The target was a DUF3368 domain-containing protein from Methanosarcinales.

Target sequence: MIISDSSTLILLTKSDLIEKFLSNLTLTIPETVYDETVRKGIENGKLDAYLIEKIVRDGKIQVKQSKTDSLKKIQGFFNIHCGESDAIALCMDYNAEYLLCDDKKAINTCRVLGIRFVTAIDILLAMSIKGTISNDEANTALDHLDEFGWYNIELIRKIRGEIND

Starting nanobody binder, numbered sequentially along the chain: QVQLQESGGGLVQAGGSLRLSCAASGSLRLTREEGWYRQAPGKEREFVAAIIYYAGTNYADSVKGRFTISRDNAKNTVYLQMNSLKPEDTAVYYCAVRRPLFPPTTYWGQGTQVTVSS

Folding the sequences together gives this model.
């Protein structure tokens, strides 16, 4: 089982990577992530929310609810956003293989808990190296990640070098 | 592939200092994480310090304020400066590098012994 929080789900959608990423796998998200990315996104006119909603209807993203005990434990020990707390709690409930996560506080929580995490950049580079996307598609996706993410310019330059090499 | 070589370990008295080095060779262009782990006899390997490419440095609570991780990009080398060493710091220290791949790939060094005597 591969689980995502809101941060990585939104980044993969805004970078146009989400559909190709899901071509051979199913993603799971907690109800709070669905509420944040789909329901609230549609209320606020976010275009990415309509795509995520369609992918959920198509069965490529499953929505599950975390157990109350796991959620309370995470929220009691860590100062992280509700969507990240639910995603981590869901990982514990189902023994997830990976959490898709880009939030720094959530990543630090994963380290403490021994949860394996994967970022949007990890996915971009993996798809580029495997040839699932062209170099042009990878560079365009990186431009979108740079626009919508919180990356420093030196990191973006290094990633672009990996893509074009 | 990537090969990691640790150096700088040895025997030191409590209160002393050591600087560990981890030199990387091979096709190592971009790393997600470069770090140090340690394993004392009869214990599990534990996290010490890391540099994470978008999150900066991170330290285990037991070493904060005493240990400093740094990187020399020109030499492709990661350092662990260990000050105010204590007997409980005695362990084999391993360098670890993670590439930004899905799933992430971790490369481990061979380890270097650090022994802190009373």
């Amino acid at each position: 089982m591969i689980i995502s929080d809101s941060s990585t789900l939104i980044l993969l959608t805004k970078s146009d990577l989400i559909e190709k990423f899901l071509s051979n796998l199913t993603l799971t998200i907690p109800e709070t992530v669905y509420d944040e990315t789909v329901r609230k996104g549609i209320e606020n006119g976010k275009l990415d929310a309509y795509l995520i909603e369609k992918i959920v209807r198509d069965g490529k993203i499953q929505v599950k609810q975390s157990k109350t005990d796991s959620l309370k434990k995470i929220q009691g020990f860590f100062n992280i956003h509700c969507g990240e707390s639910d995603a981590i709690a869901l990982c514990m409930d189902y023994n997830a293989e990976y959490l898709l996560c880009d939030d720094k506080k959530a990543i630090n929580t994963c380290r403490v808990l021994g949860i394996r995490f994967v970022t949007a950049i990890d996915i971009l580079l993996a798809m580029s190296i495997k040839g699932t996307i062209s170099n042009d598609e990878a560079n365009t996706a990186l431009d979108h990640l740079d626009e919508f993410g919180w990356y420093n310019i030196e990191l973006i330059r290094k990633i672009r070098g990996e893509i074009n090499d | 592939q990537v090969q990691l070589q640790e150096s700088g370990g040895g025997l030191v008295q409590a209160g002393g200092s050591l600087r560990l080095s981890c030199a990387a060779s091979g096709s190592l262009r971009l790393t997600r994480e470069e770090g140090w782990y340690r394993q004392a006899p009869g214990k599990e390997r534990e996290f010490v310090a890391a540099i994470i490419y978008y999150a900066g440095t991170n330290y285990a609570d037991s070493v904060k304020g005493r240990f400093t991780i740094s990187r020399d990009n020109a030499k492709n080398t990661v350092y662990l400066q260990m000050n105010s060493l204590k007997p409980e710091d005695t362990a084999v220290y391993y360098c670890a590098v993670r590439r930004p791949l899905f799933p992430p790939t971790t490369y481990w060094g061979q380890g270097t012994q650090v022994t802190v005597s009373s």

All structures and outcomes below came from computational prediction, and none was tested experimentally.

Round 1 put leucine in place of the binder's Asn58 (CDR2) and lysine in place of Pro100 (CDR3), and the variant was predicted to bind worse than the starting sequence. Asn58 had grazed target Asn108 and Arg111, while Pro100 had rested on target Leu125. The variant could not be placed reliably on the target, and neither substitution could be blamed alone. Both were dropped.

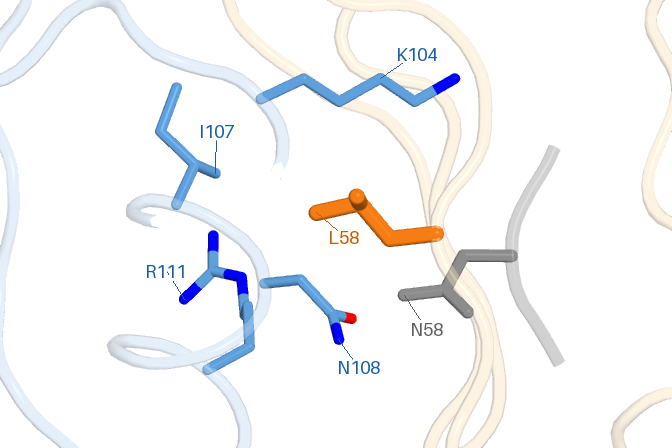
Leucine in place of Asn58 near target Asn108 and Arg111, with the old side chain in gray, the new one in orange and target residues in blue. The close-ups each come from a single predicted structure, whose polar contacts are dashed; only those that persist from model to model count as bonds in the text.

In round 2, glutamate in place of Leu30 (CDR1) was predicted to be deleterious and was discarded. The leucine had lain against target Lys158, Ile159 and Glu162. The variant's position was uncertain, but a carboxylate would plausibly be unwelcome beside a hydrophobic isoleucine and another acid.

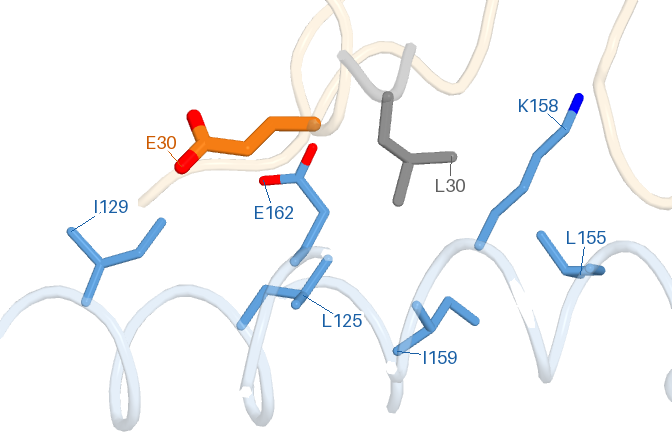
Glutamate in place of Leu30, overlaid on the earlier pose, with target Lys158, Ile159 and Glu162.

Round 3 introduced aspartate in place of Ile52 (CDR2), and the predicted effect was strongly positive. Simple contact with target Arg111 became a salt bridge, which probably suited the charged side chain better. The binder also shifted: its Glu33 lost a bridge to Arg111, Tyr53 gained a hydrogen bond to target Asp122, and Leu101 reached target Ile129. This variant became the parent sequence.

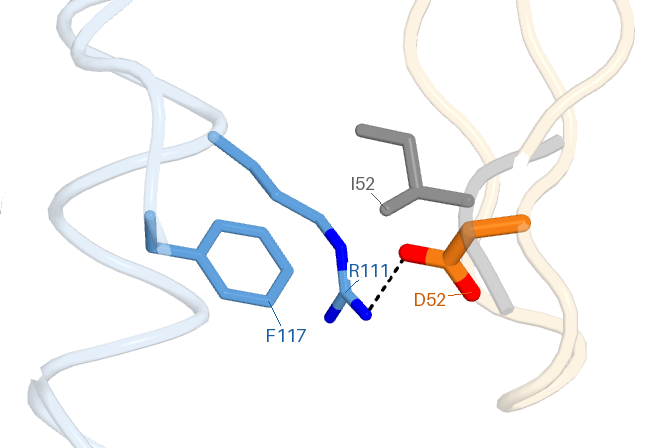
Aspartate in place of Ile52, with target Arg111 and Phe117 and the old binder overlaid on the new pose.

Round 4, with arginine in place of both Tyr53 (CDR2) and Leu101 (CDR3), scored far below the parent sequence. Arg53 exchanged the hydrogen bond to target Asp122 for a salt bridge and still touched target Leu155. Arg101 gave up the hydrophobic contact with target Ile129 and only brushed Ala126, and the binder moved. The new salt bridge was evidently not enough, and the pair was rejected.

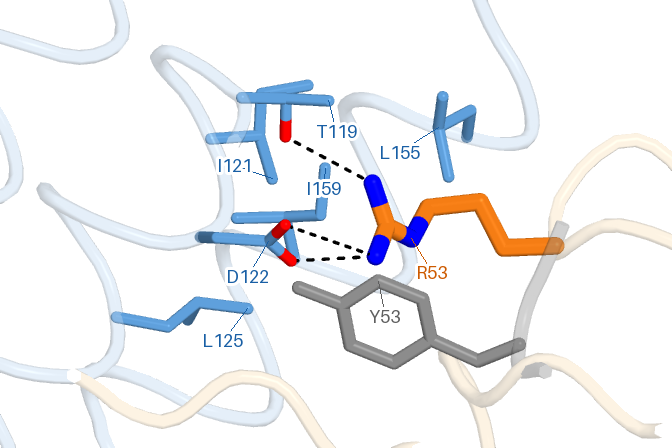
Arginine in place of Tyr53, with target Asp122 and Leu155 among the surrounding residues.

Round 5 combined isoleucine in place of Leu30, serine in place of Tyr53 and glutamate in place of Tyr54 (CDR2), which together were predicted to be beneficial. Tyr54 had hydrogen-bonded to target Thr119 and Asp122 and touched a largely hydrophobic patch including Ile121 and Trp150. Glu54 instead formed a salt bridge with target Lys104 and a hydrogen bond to the Asn152 backbone. Ser53 lost the bond to target Asp122, and Ile30 lay against target Leu125, Lys158 and Glu162. As the binder shifted, its Glu33 took target Arg111 back from Asp52. The new charge pairing may have helped, although its share was not isolated. All three substitutions were carried forward.

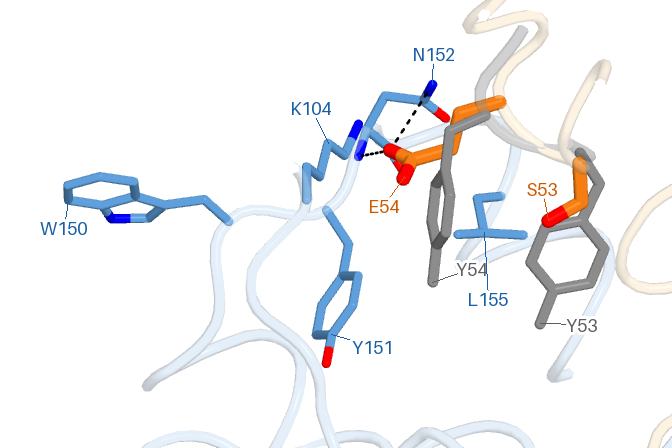
Glutamate in place of Tyr54 and serine in place of Tyr53, with target Lys104, Asn152 and Leu155 and the old binder overlaid on the new pose.

Serine in place of Tyr59 (CDR2), in round 6, was predicted to be neutral. The tyrosine had only skimmed target Asn108 and the serine made no lasting contact, so there seemed to be little to lose. The parent sequence was retained.

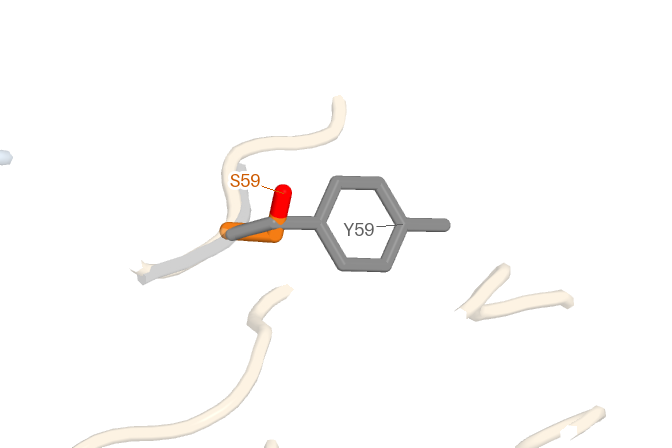
Serine in place of Tyr59, with no target residue near enough to be drawn.

In round 7, leucine in place of Pro100 was predicted to be very harmful and was not kept. Proline had touched target Asp122 and Leu125, whereas leucine reached only Asp122. Proline restricts the backbone, so it may also have held CDR3 in a suitable shape, which would fit the lysine variant of round 1.

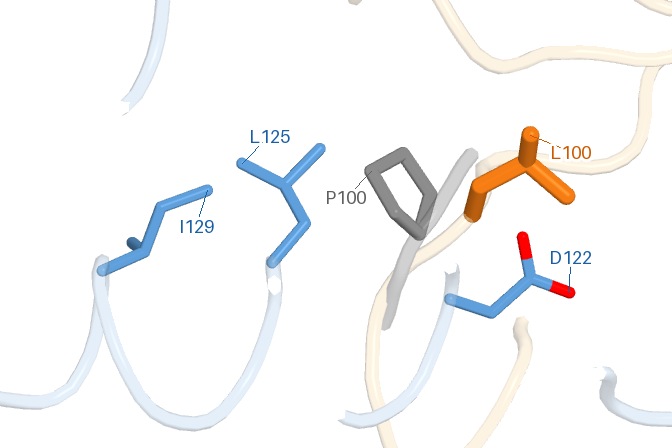
Leucine in place of Pro100, with target Asp122, Leu125 and Ile129.

Round 8 placed leucine in place of Ala50 (CDR2), and the binder was predicted to bind much worse. Alanine had sat against target Arg111, and the variant had no dependable placement. A branched hydrophobic side chain may have crowded the arginine. Alanine was retained.

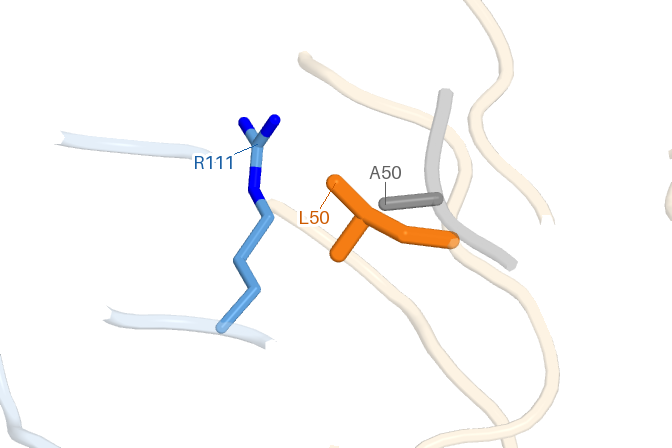
Leucine in place of Ala50, with target Arg111.

For round 9, glycine in place of Leu101, the predicted effect was positive. By then the leucine made only glancing contact with target Ala126, and glycine came just within reach of Val118, Asp122 and Ala126. Smaller contacts changed in CDR1 and CDR2, but none clearly explained the gain. Removing the side chain may have let CDR3 settle more comfortably. Gly101 entered the parent sequence.

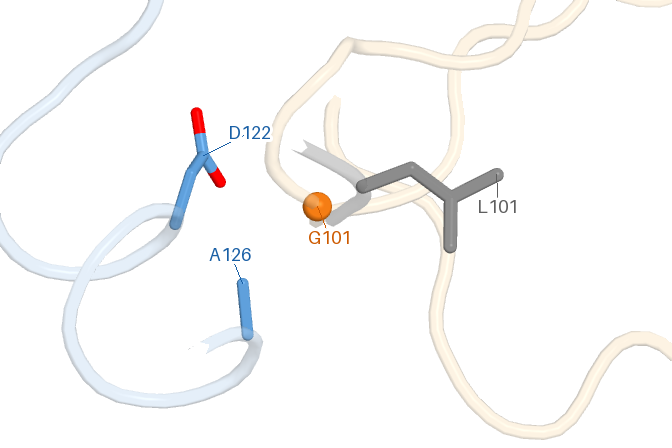
Glycine in place of Leu101, with target Asp122 and Ala126.

Round 10 paired tyrosine in place of Thr31 with aspartate in place of Glu33, both in CDR1, and scored above the parent sequence. Thr31 had made no persistent contact. Tyr31 lay against target Ile121, Leu125, Leu155 and Ile159 and hydrogen-bonded to Thr119, matching a hydrophobic patch with a polar partner. Asp33 preserved the salt bridge to target Arg111, while the binder's Arg29 lost its bridges to target Glu162 and Asp165. The contacts pointed to the tyrosine, though the substitutions were not separated here. Both were kept.

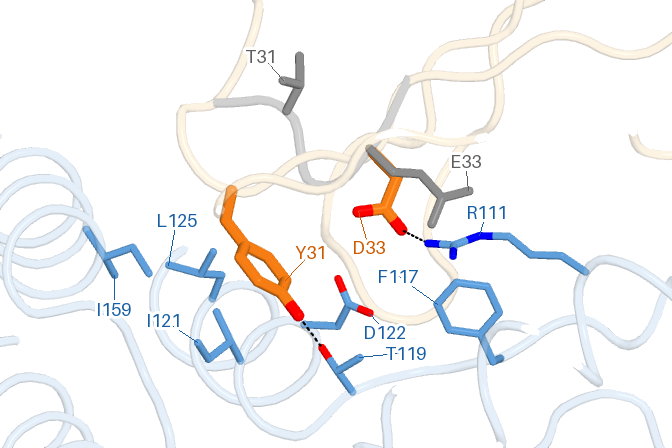
Tyrosine in place of Thr31 and aspartate in place of Glu33, with target Arg111, Thr119, Ile121 and Leu125 and the old binder overlaid on the new pose.

Round 11 brought tryptophan in place of Tyr31, arginine in place of Ser53 and threonine in place of Phe102 (CDR3), and was predicted to bind worse. Trp31 held none of the tyrosine's contacts. Phe102 had nestled among target Ile2, Phe21, Leu25 and Val118, but the smaller threonine touched only Phe21. Arg53 again bridged to target Asp122, apparently without offsetting the lost hydrophobic contact. The set was discarded.

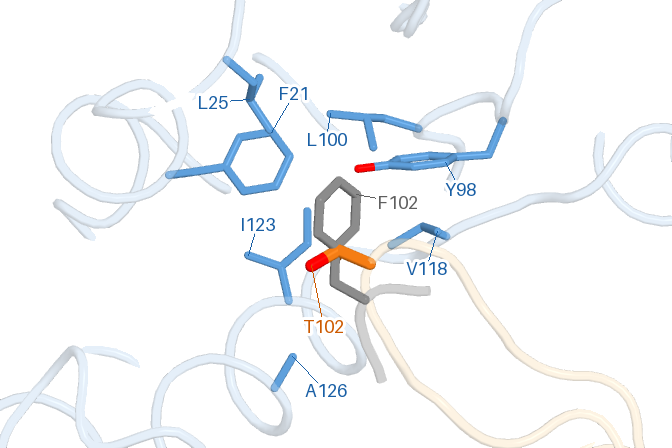
Threonine in place of Phe102, with target Phe21, Leu25 and Val118 among its neighbors.

In round 12, phenylalanine in place of Asp33, glutamine in place of Ala50 and histidine in place of Asn58 were together predicted to be deleterious. Gln50 and His58 maintained the contacts with target Arg111 and Asn108, respectively, but Phe33 lost the salt bridge to Arg111. The binder shifted and its Glu34 took up that bridge, while Tyr31 lost hold of target Thr119 and Ile121. Removal of the acid was a plausible but unproven cause, and none of the three was adopted.

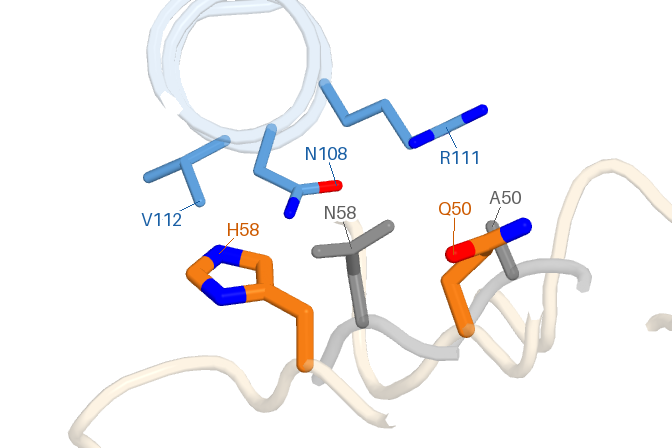
Histidine in place of Asn58 and glutamine in place of Ala50, with target Asn108, Arg111 and Val112.

Proline in place of Asp33, in round 13, had a strongly negative predicted effect and was rejected. The bridge to target Arg111 vanished, and the binder's Tyr31 again parted from target Thr119 and Ile121, although Arg29 regained its salt bridges. Together with round 12, this suggested that the acid helped to anchor CDR1. Proline may additionally have distorted the backbone.

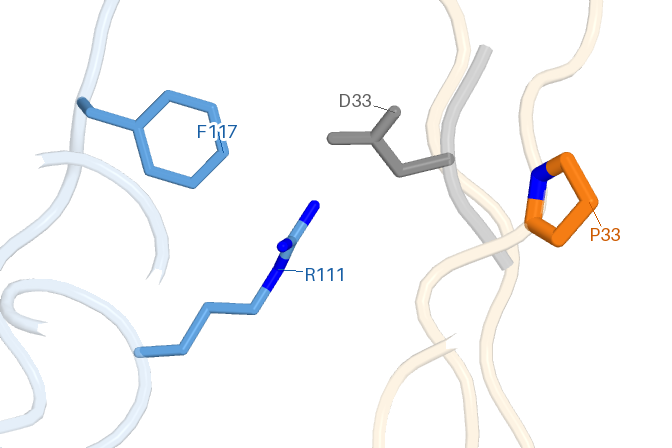
Proline in place of Asp33, with target Arg111 and Phe117.

Round 14, methionine in place of Tyr31, scored below the parent sequence, so tyrosine stayed. Methionine, like tryptophan, kept neither the hydrogen bond to target Thr119 nor the surrounding contacts. Hydrophobicity alone thus seemed insufficient, and the site probably favored the shape and hydroxyl of tyrosine.

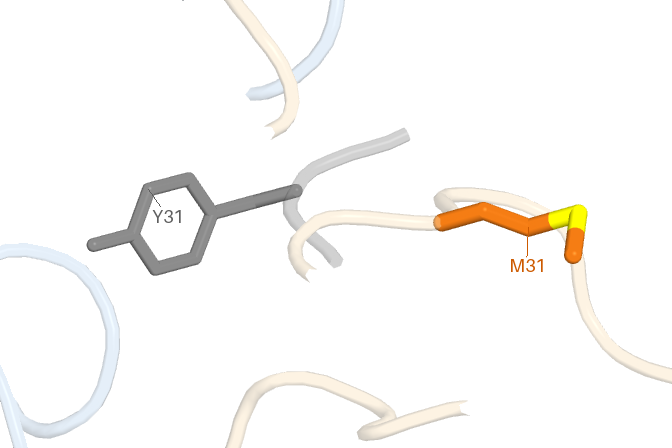
Methionine in place of Tyr31, with the old binder overlaid on the new pose and no target residue near enough to be drawn.

Round 15 put tryptophan in place of Asp52 and lysine in place of Gly101, a combination predicted to bind far worse. Asp52, which by then paired with target Lys104, gave way to a ring lying against target Ile107, Arg111 and Phe117. The binder's Glu54 also lost its bonds to target Lys104 and Asn152, and Tyr31 its bond to target Thr119. Lys101 merely grazed target Ala126. The broken polar network was a likely cause, though the lysine may have contributed, and both substitutions were dropped.

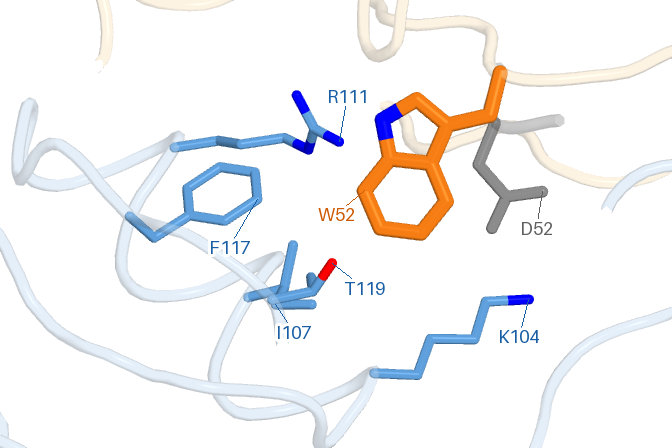
Tryptophan in place of Asp52, with target Lys104, Ile107, Arg111 and Phe117.

The best design was that of round 10, carrying Ile30, Tyr31, Asp33, Asp52, Ser53, Glu54 and Gly101. Its interface was modelled with confidence, and it was predicted to bind far better than the starting nanobody.

Final sequence: QVQLQESGGGLVQAGGSLRLSCAASGSLRIYRDEGWYRQAPGKEREFVAAIDSEAGTNYADSVKGRFTISRDNAKNTVYLQMNSLKPEDTAVYYCAVRRPGFPPTTYWGQGTQVTVSS

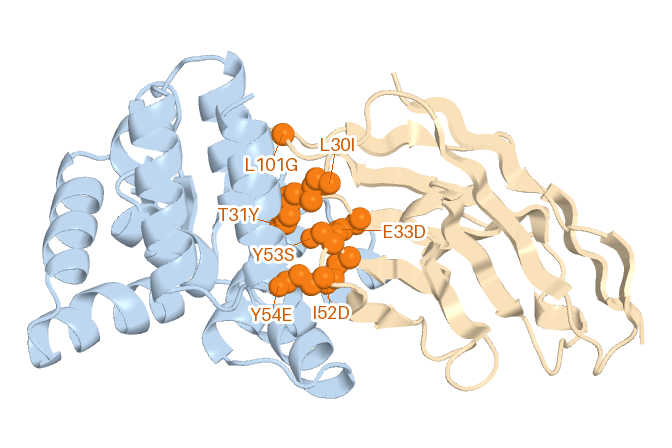
The final complex, with the target in pale blue, the binder in pale orange and side chains that differ from the start as orange spheres.

Overall, the predictions favored acids facing the target's basic residues: binder Asp33 against Arg111, and Asp52 and Glu54 against Lys104. On the target's hydrophobic surfaces they favored tyrosine at binder position 31, which also reached Thr119, an aliphatic residue at 30 and, less directly tested, phenylalanine at 102 beside Phe21 and Leu25. In CDR3, proline at 100 and glycine at 101 were preferred, while the unvaried Arg98 paired with target Asp122. Position 59 appeared tolerant. The predictions disfavored glutamate at 30, methionine at 31, proline at 33 and leucine at 50 or 100. Tryptophan at 31 or 52, arginine at 53 and basic residues at 101 also accompanied poorer predicted binding, but were tried only alongside other substitutions.